The target is glutaredoxin 2 from Gammaproteobacteria.

Target sequence: MKPAVTLYHRDGCHLCERMLHELCSLRDELGFEIREVDIDEDPALRQRFHAKIPVLAVGEEILCCHFLDERGLRLELAGD

Starting nanobody sequence: EVQLLESGGGEVQPGGSLRLSCAASGFTISTYFMSWYRQAPGKQREWVSTIQESGSTAYAESVKGRFTISRDNAKNTLYLQMSSLRAEDTAVYYCAAFRLTPYDYDDGDYWGQGTLVTVKP

Here is the predicted structure of the unmutated complex.
Amino acid sequence: MKPAVTLYHRDGCHLCERMLHELCSLRDELGFEIREVDIDEDPALRQRFHAKIPVLAVGEEILCCHFLDERGLRLELAGD
Amino acid sequence: EVQLLESGGGEVQPGGSLRLSCAASGFTISTYFMSWYRQAPGKQREWVSTIQESGSTAYAESVKGRFTISRDNAKNTLYLQMSSLRAEDTAVYYCAAFRLTPYDYDDGDYWGQGTLVTVKP
């Protein structure tokens, strides 16, 4: 199974759209699946993440917020 | 006790420069995502810049090329160097610290009280 990355996002979030676009451009090279989670569908996620989106997690660990840390993503996936 | 204390705000002419500081106590900034936000009168708070735990930085498009976020881990202090200031940069600037952990109970967000920056003609 390819590793999954989870993008916590919300409709109308420009930073979220940018991070998703960057993830899509890296997906084939790095070999991961993108799981999108809309925080507005869960009140607990909305409360936790509304000021922090986009949030990217690799497995159960939060990697970055607001913008993609590509170097960090490559390092995390390499240790997989 | 956790505190974030901003300083360095003030009045400046258009085209001028200011350096904001955010001194942290009660936690170590190097293990947090550190950010600057600002709120102009009558507007919603907007994201300005973030420095990741890794040291990577990014900026809102409206400030890119003019503002620089940095930190001094030895002094436990976050900075925002602002240059080429414009009237639209007038706002209260807030320092924020976010620790994103795998456990929900430790997702405390910390915010400073803010420091006012006024750019006057």

All structures and binding outcomes here are computed predictions rather than measurements.

We begin with P102I, in the binder's CDR3 loop, numbering residues sequentially along each chain. This mutation is predicted to boost binding. The proline only grazes the target's E60, whereas isoleucine nestles against Y8, F49, E60 and I62. Its backbone also forms hydrogen bonds with the target's R48 and the backbone of E60, and elsewhere the binder's W111 meets target A51. Isoleucine offers both a branched hydrophobic side chain for a largely nonpolar patch and the backbone NH that proline lacks, so either could contribute. We carry P102I forward.

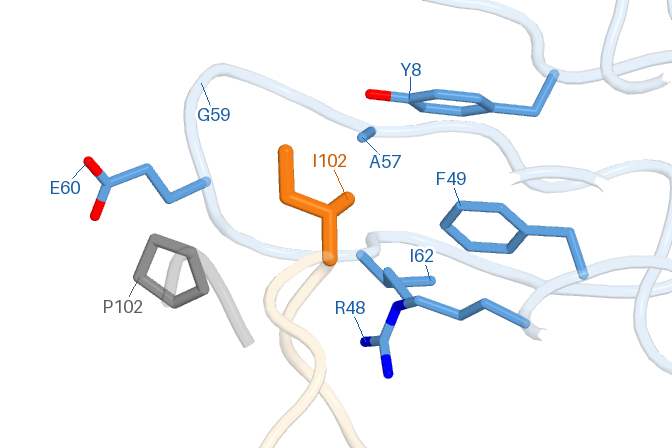
P102I, with the old binder laid onto the new pose, shows the old side chain in gray, the new one in orange, and target residues including Y8, R48, F49, E60 and I62 in blue. The close-ups each come from a single predicted structure, whose polar contacts are dashed; the description keeps to bonds found in a majority of the models.

The next step, D109E in CDR3, scores below the best design so far. Aspartate forms a salt bridge with the target's K52, and glutamate keeps that bridge while also leaning against the lysine. Around it, however, the loop shifts. The binder's L100 trades its backbone hydrogen bond with target I62 for contact with K52, V55 and I62, while the binder's I102 loses touch with target Y8 and F49. Fitting in a longer acid may be what unsettles these neighbors. We keep the aspartate.

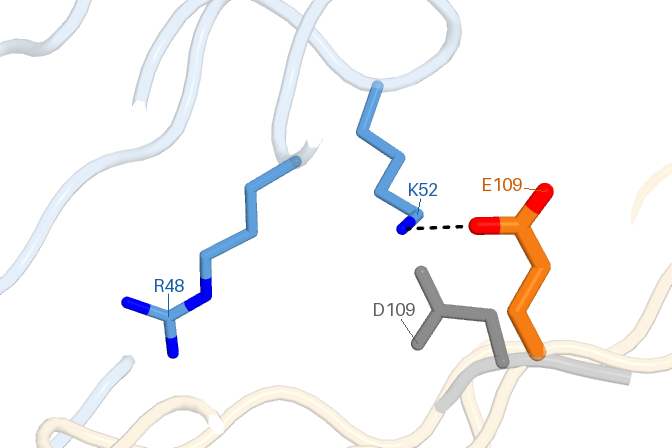
D109E is shown beside the target's R48 and K52.

Now to CDR1, where F33Y comes out far behind in the prediction. The binder's phenylalanine rests on a stretch of target strand made of I62, L63, C64 and C65. With tyrosine, the complex cannot be modelled reliably, so we have no new contacts to read. The only addition is a hydroxyl, which suggests that this nonpolar site has little room for it, or no partner for it to bond with.

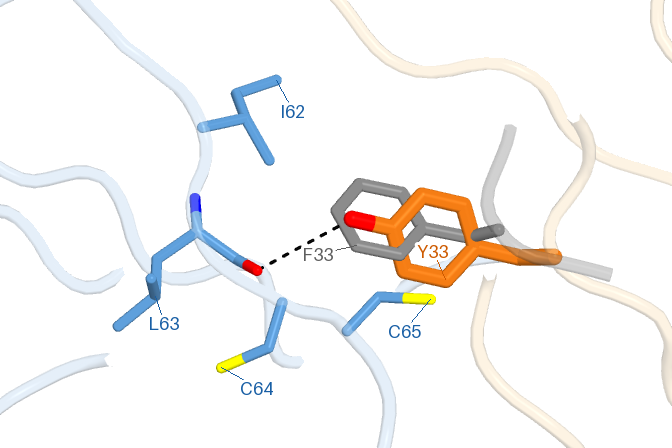
F33Y appears with target residues I62, L63, C64 and C65.

At the same position, F33Q is expected to be a much weaker binder than the best design so far. Again, no dependable binding arrangement emerges. Glutamine is flexible and polar, and probably cannot replace the flat hydrophobic face that phenylalanine presents to the target strand. F33 stays.

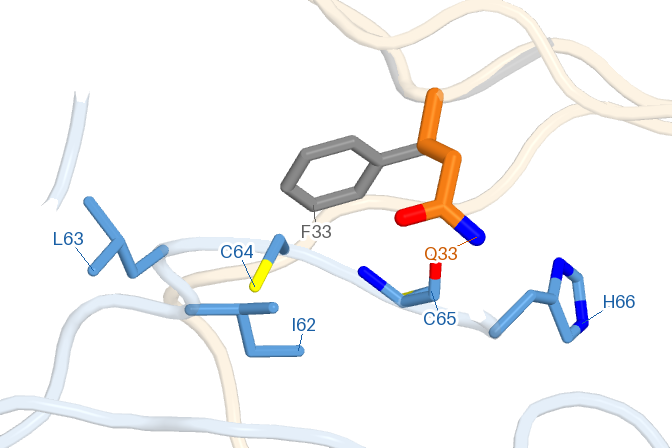
The F33Q variant is laid onto the earlier design's pose, near target residues I62 through H66.

Back in CDR3, F98S is predicted to diminish binding sharply. Phenylalanine lies against the target's K52 and H66, where an aromatic ring suits both the lysine's hydrocarbon stem and the histidine ring. The serine variant cannot be placed on the target with any certainty. A plausible reading is that so small and polar a side chain leaves a gap in the interface, and we retain F98.

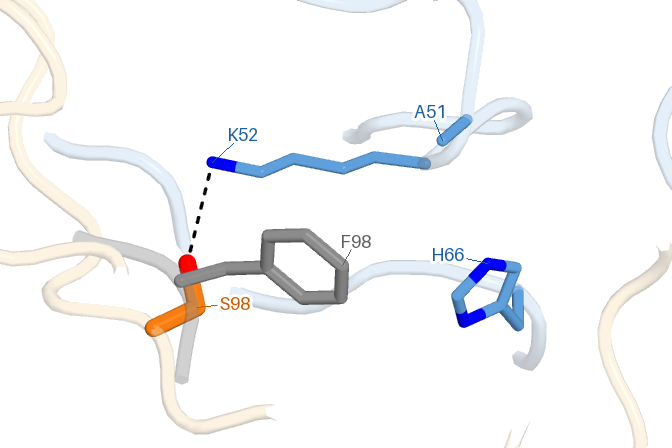
F98S is seen with the target's A51, K52 and H66.

Our next mutation is A58F, in CDR2, and it scores far below the best design so far. The alanine's methyl group sits against the target's F67. Pairing two aromatic rings can be favorable, but only where there is space for both. This variant yields no trustworthy complex, so crowding is a reasonable guess rather than something we can see.

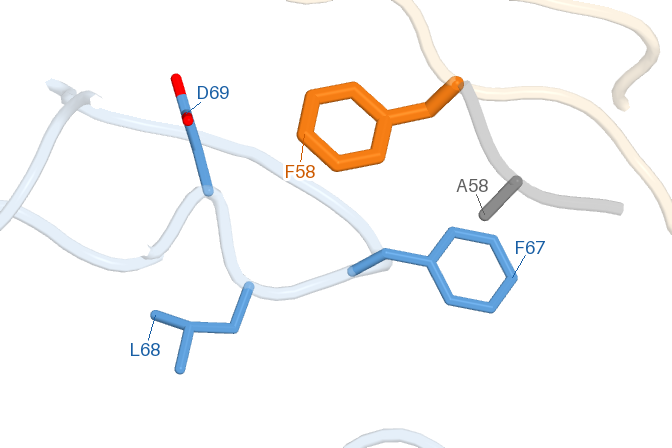
A58F is shown alongside target residues F67, L68 and D69.

With A58I, the design also comes out far behind in the prediction. Isoleucine is smaller than phenylalanine, though it branches close to the backbone, and it too leaves the binder's placement unresolved. Both replacements are hydrophobic and both are larger than alanine, which points to size as the difficulty beside the target's F67. The alanine remains.

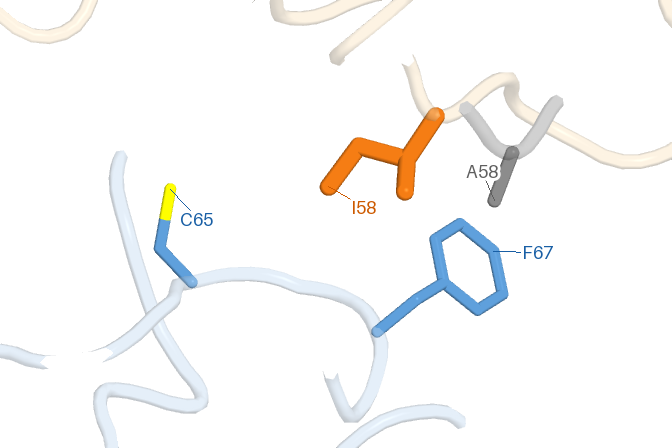
A58I appears next to the target's C65 and F67.

We return to CDR3 for L100P, which scores above the best design so far. Leucine's backbone makes a hydrogen bond with the backbone of target I62, and proline preserves it, so the contacts alone do not explain the gain. Proline restricts backbone rotation while leaving its carbonyl free to accept a hydrogen bond, and it may hold the loop in a shape suited to that pairing. L100P now joins P102I.

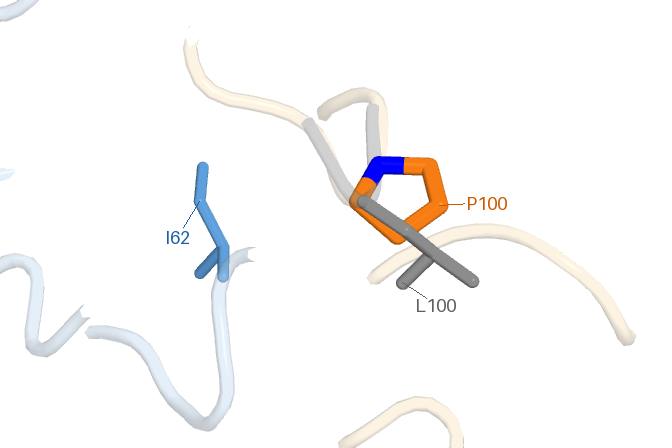
L100P is drawn with the target's I62.

Further along the loop, D107G is expected to give a weaker binder. Neither aspartate nor glycine has a lasting contact with the target here, and the only contact change is that the binder's Y37 settles against target A51. That does not account for the decline. Glycine might make the loop too flexible, but this is conjecture. We keep D107.

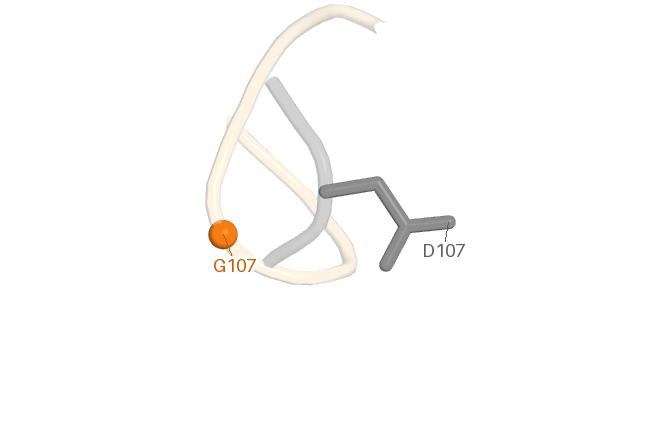
D107G is shown with no target residue close enough to draw.

The next step is P100F, and it is predicted to diminish binding greatly. In place of proline's backbone hydrogen bond with target I62, phenylalanine presses against the target's F49, K52, V55 and I62, and the binder's D107 gains a salt bridge with target R48. But the binder's T101 loses its hydrogen bond to the backbone of target E60, and its I102 comes away from target Y8 and F49. The large ring seems to make its own contacts at the expense of a more valuable arrangement of the loop. Proline stays.

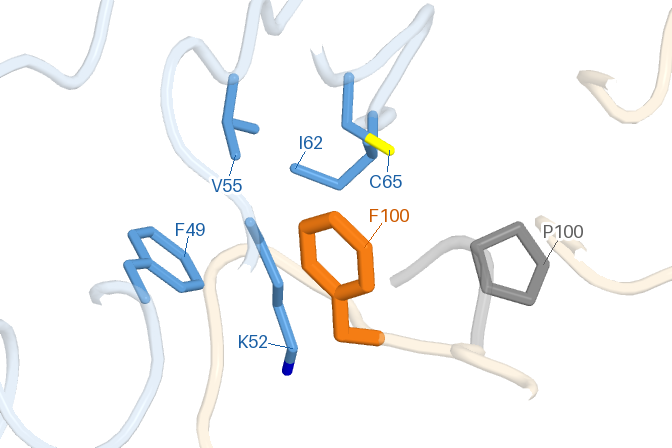
P100F, with the old binder laid onto the new pose, is shown among target residues F49, K52, V55, I62 and C65.

In CDR2, E53V comes out ahead in the prediction. Neither glutamate nor valine engages the target consistently, so there is no direct contact to credit. Removing a negative charge may help a loop that approaches the target's acidic D69, or valine may favor a useful local backbone shape. Both ideas are speculative. We carry E53V forward with L100P and P102I.

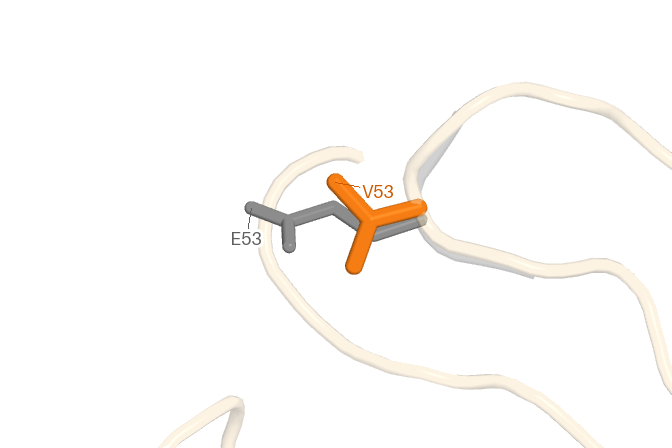
E53V is pictured without target residues, as none lies near enough.

T101A, in CDR3, scores below the best design so far. Threonine makes a hydrogen bond to the backbone of the target's E60, whereas alanine merely brushes E60 and I62. Alanine has no hydroxyl to offer, and the likely cost is a polar link that helps fasten this loop to the target. We retain threonine.

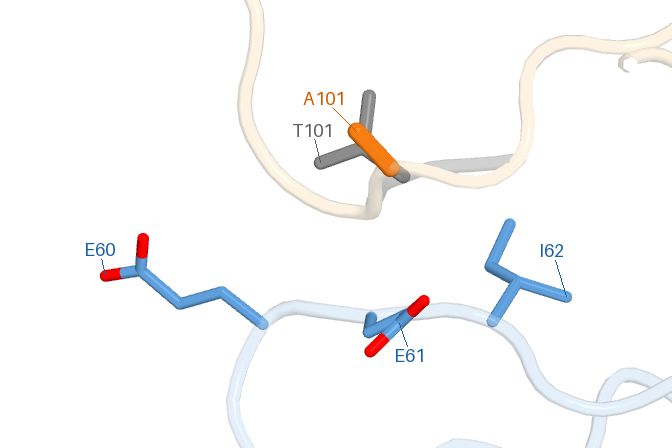
T101A is seen beside the target's E60, E61 and I62.

Moving to CDR1, we have S35L, which is expected to be a much weaker binder. Serine makes only glancing contact with the target's H66. Leucine reaches that histidine fully, but the binder's T50 and F98 both stop resting against it. The larger side chain apparently intrudes on a site that its neighbors already fit well, so it is not kept.

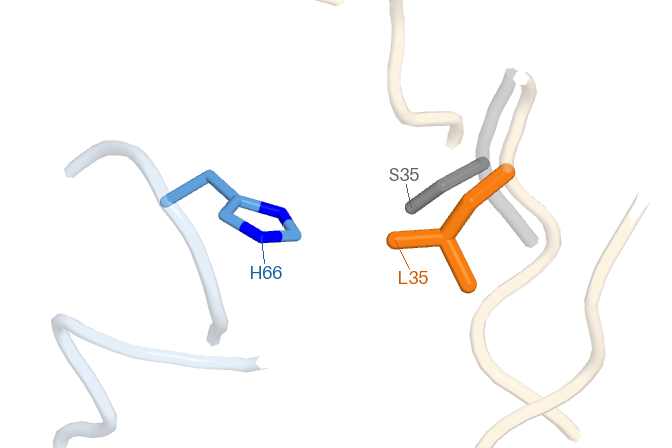
S35L is shown with target residue H66.

S35T, at the same position, scores about level with the best design so far. Threonine also makes closer contact with the target's H66 than serine does, this time without costing any neighboring contact. There seems to be room for an extra methyl group, though filling it brings no clear predicted benefit. We continue with serine.

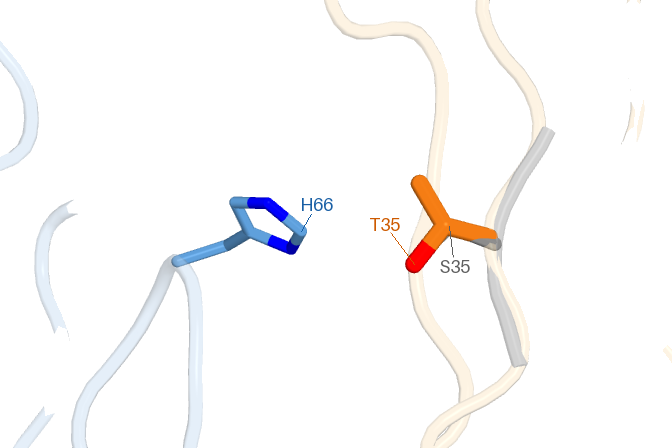
S35T appears beside the target's H66.

The same exchange in CDR2, S54T, leaves predicted binding essentially unchanged. Serine forms a hydrogen bond with the target's D69, and threonine keeps it while also lying against that aspartate. The shared hydroxyl is probably the useful feature, with the methyl adding little. Here too, serine stays.

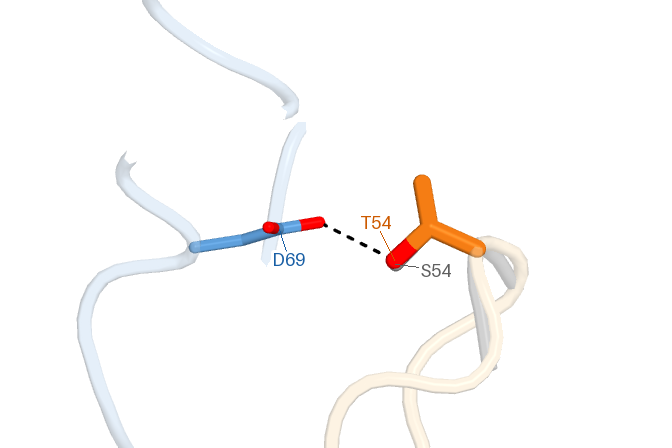
S54T is drawn next to target residue D69.

Nearby in CDR2, S56R comes out far behind in the prediction. Serine tucks against the target's F67 and forms a hydrogen bond with D69. Arginine lies along D69 and makes a salt bridge with it, but gives up the F67 contact and brings its positive charge close to the target's R71. The binder's F98 also loses contact with target H66. Bulk and charge repulsion together may outweigh the new bridge, and we keep S56.

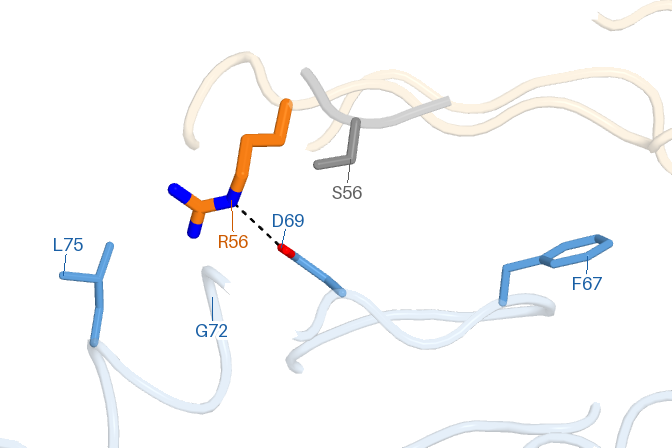
S56R is shown with the target's F67, D69, G72 and L75.

In CDR1, F33W scores far below the best design so far. Tryptophan still covers the target's I62, L63 and C64, but misses C65, which phenylalanine reaches, and the binder's T50 no longer nestles against target H66. Taken with tyrosine and glutamine, this suggests that the site selects for phenylalanine's particular size and nonpolar character, and that being aromatic is not enough. F33 is retained.

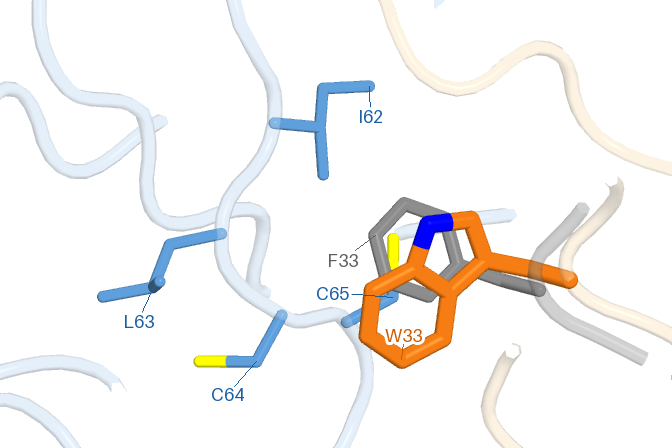
F33W appears with target residues I62, L63, C64 and C65.

The best design overall combines E53V, L100P and P102I. It is expected to be a much stronger binder than the starting nanobody, and its interface is modelled with confidence.

Final sequence: EVQLLESGGGEVQPGGSLRLSCAASGFTISTYFMSWYRQAPGKQREWVSTIQVSGSTAYAESVKGRFTISRDNAKNTLYLQMSSLRAEDTAVYYCAAFRPTIYDYDDGDYWGQGTLVTVKP

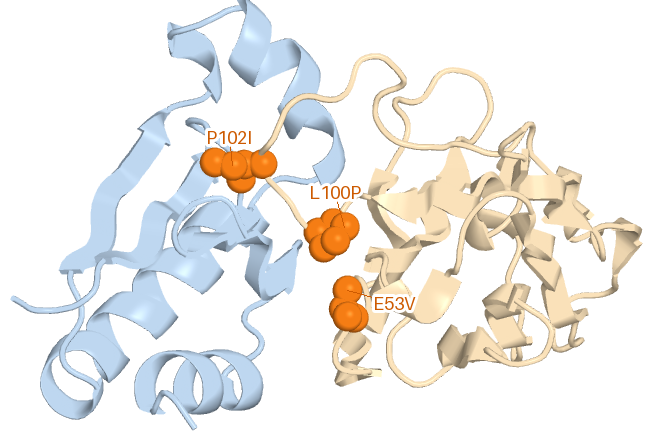
The whole final complex shows the target in pale blue and the binder in pale orange, with the side chains changed by E53V, L100P and P102I as orange spheres.

So what does this target want from a binder? The predictions favor a close fit around its segment from I62 to F67. On the binder, that means phenylalanine at 33 against the strand, and phenylalanine at 98 against target K52 and H66. The binder's Y37, W47 and T50 form hydrogen bonds with that same histidine, and its Q52 bonds to the backbone of target C65 and F67, although none of these was varied. Around this core, small side chains are favored: alanine at 58, serine at 56, and serine or threonine at 35 and 54, with the hydroxyls at 54 and 56 serving target D69.

In CDR3, the predictions favor proline at 100 and threonine at 101, bonded to the target's backbone at I62 and E60 respectively, followed by isoleucine at 102 on the hydrophobic patch formed by target Y8, F49 and I62. At binder position 109, aspartate is preferred to glutamate for the salt bridge with target K52. Valine at 53 and aspartate at 107 are also favored, for reasons the contacts leave open.

What they disfavor is replacing either of those phenylalanines, adding much bulk at 35, 56, 58 or 100, or removing the hydroxyl at 101. Against this target, a new contact or salt bridge tends to be a poor trade in the prediction when neighboring residues lose their fit to make room for it.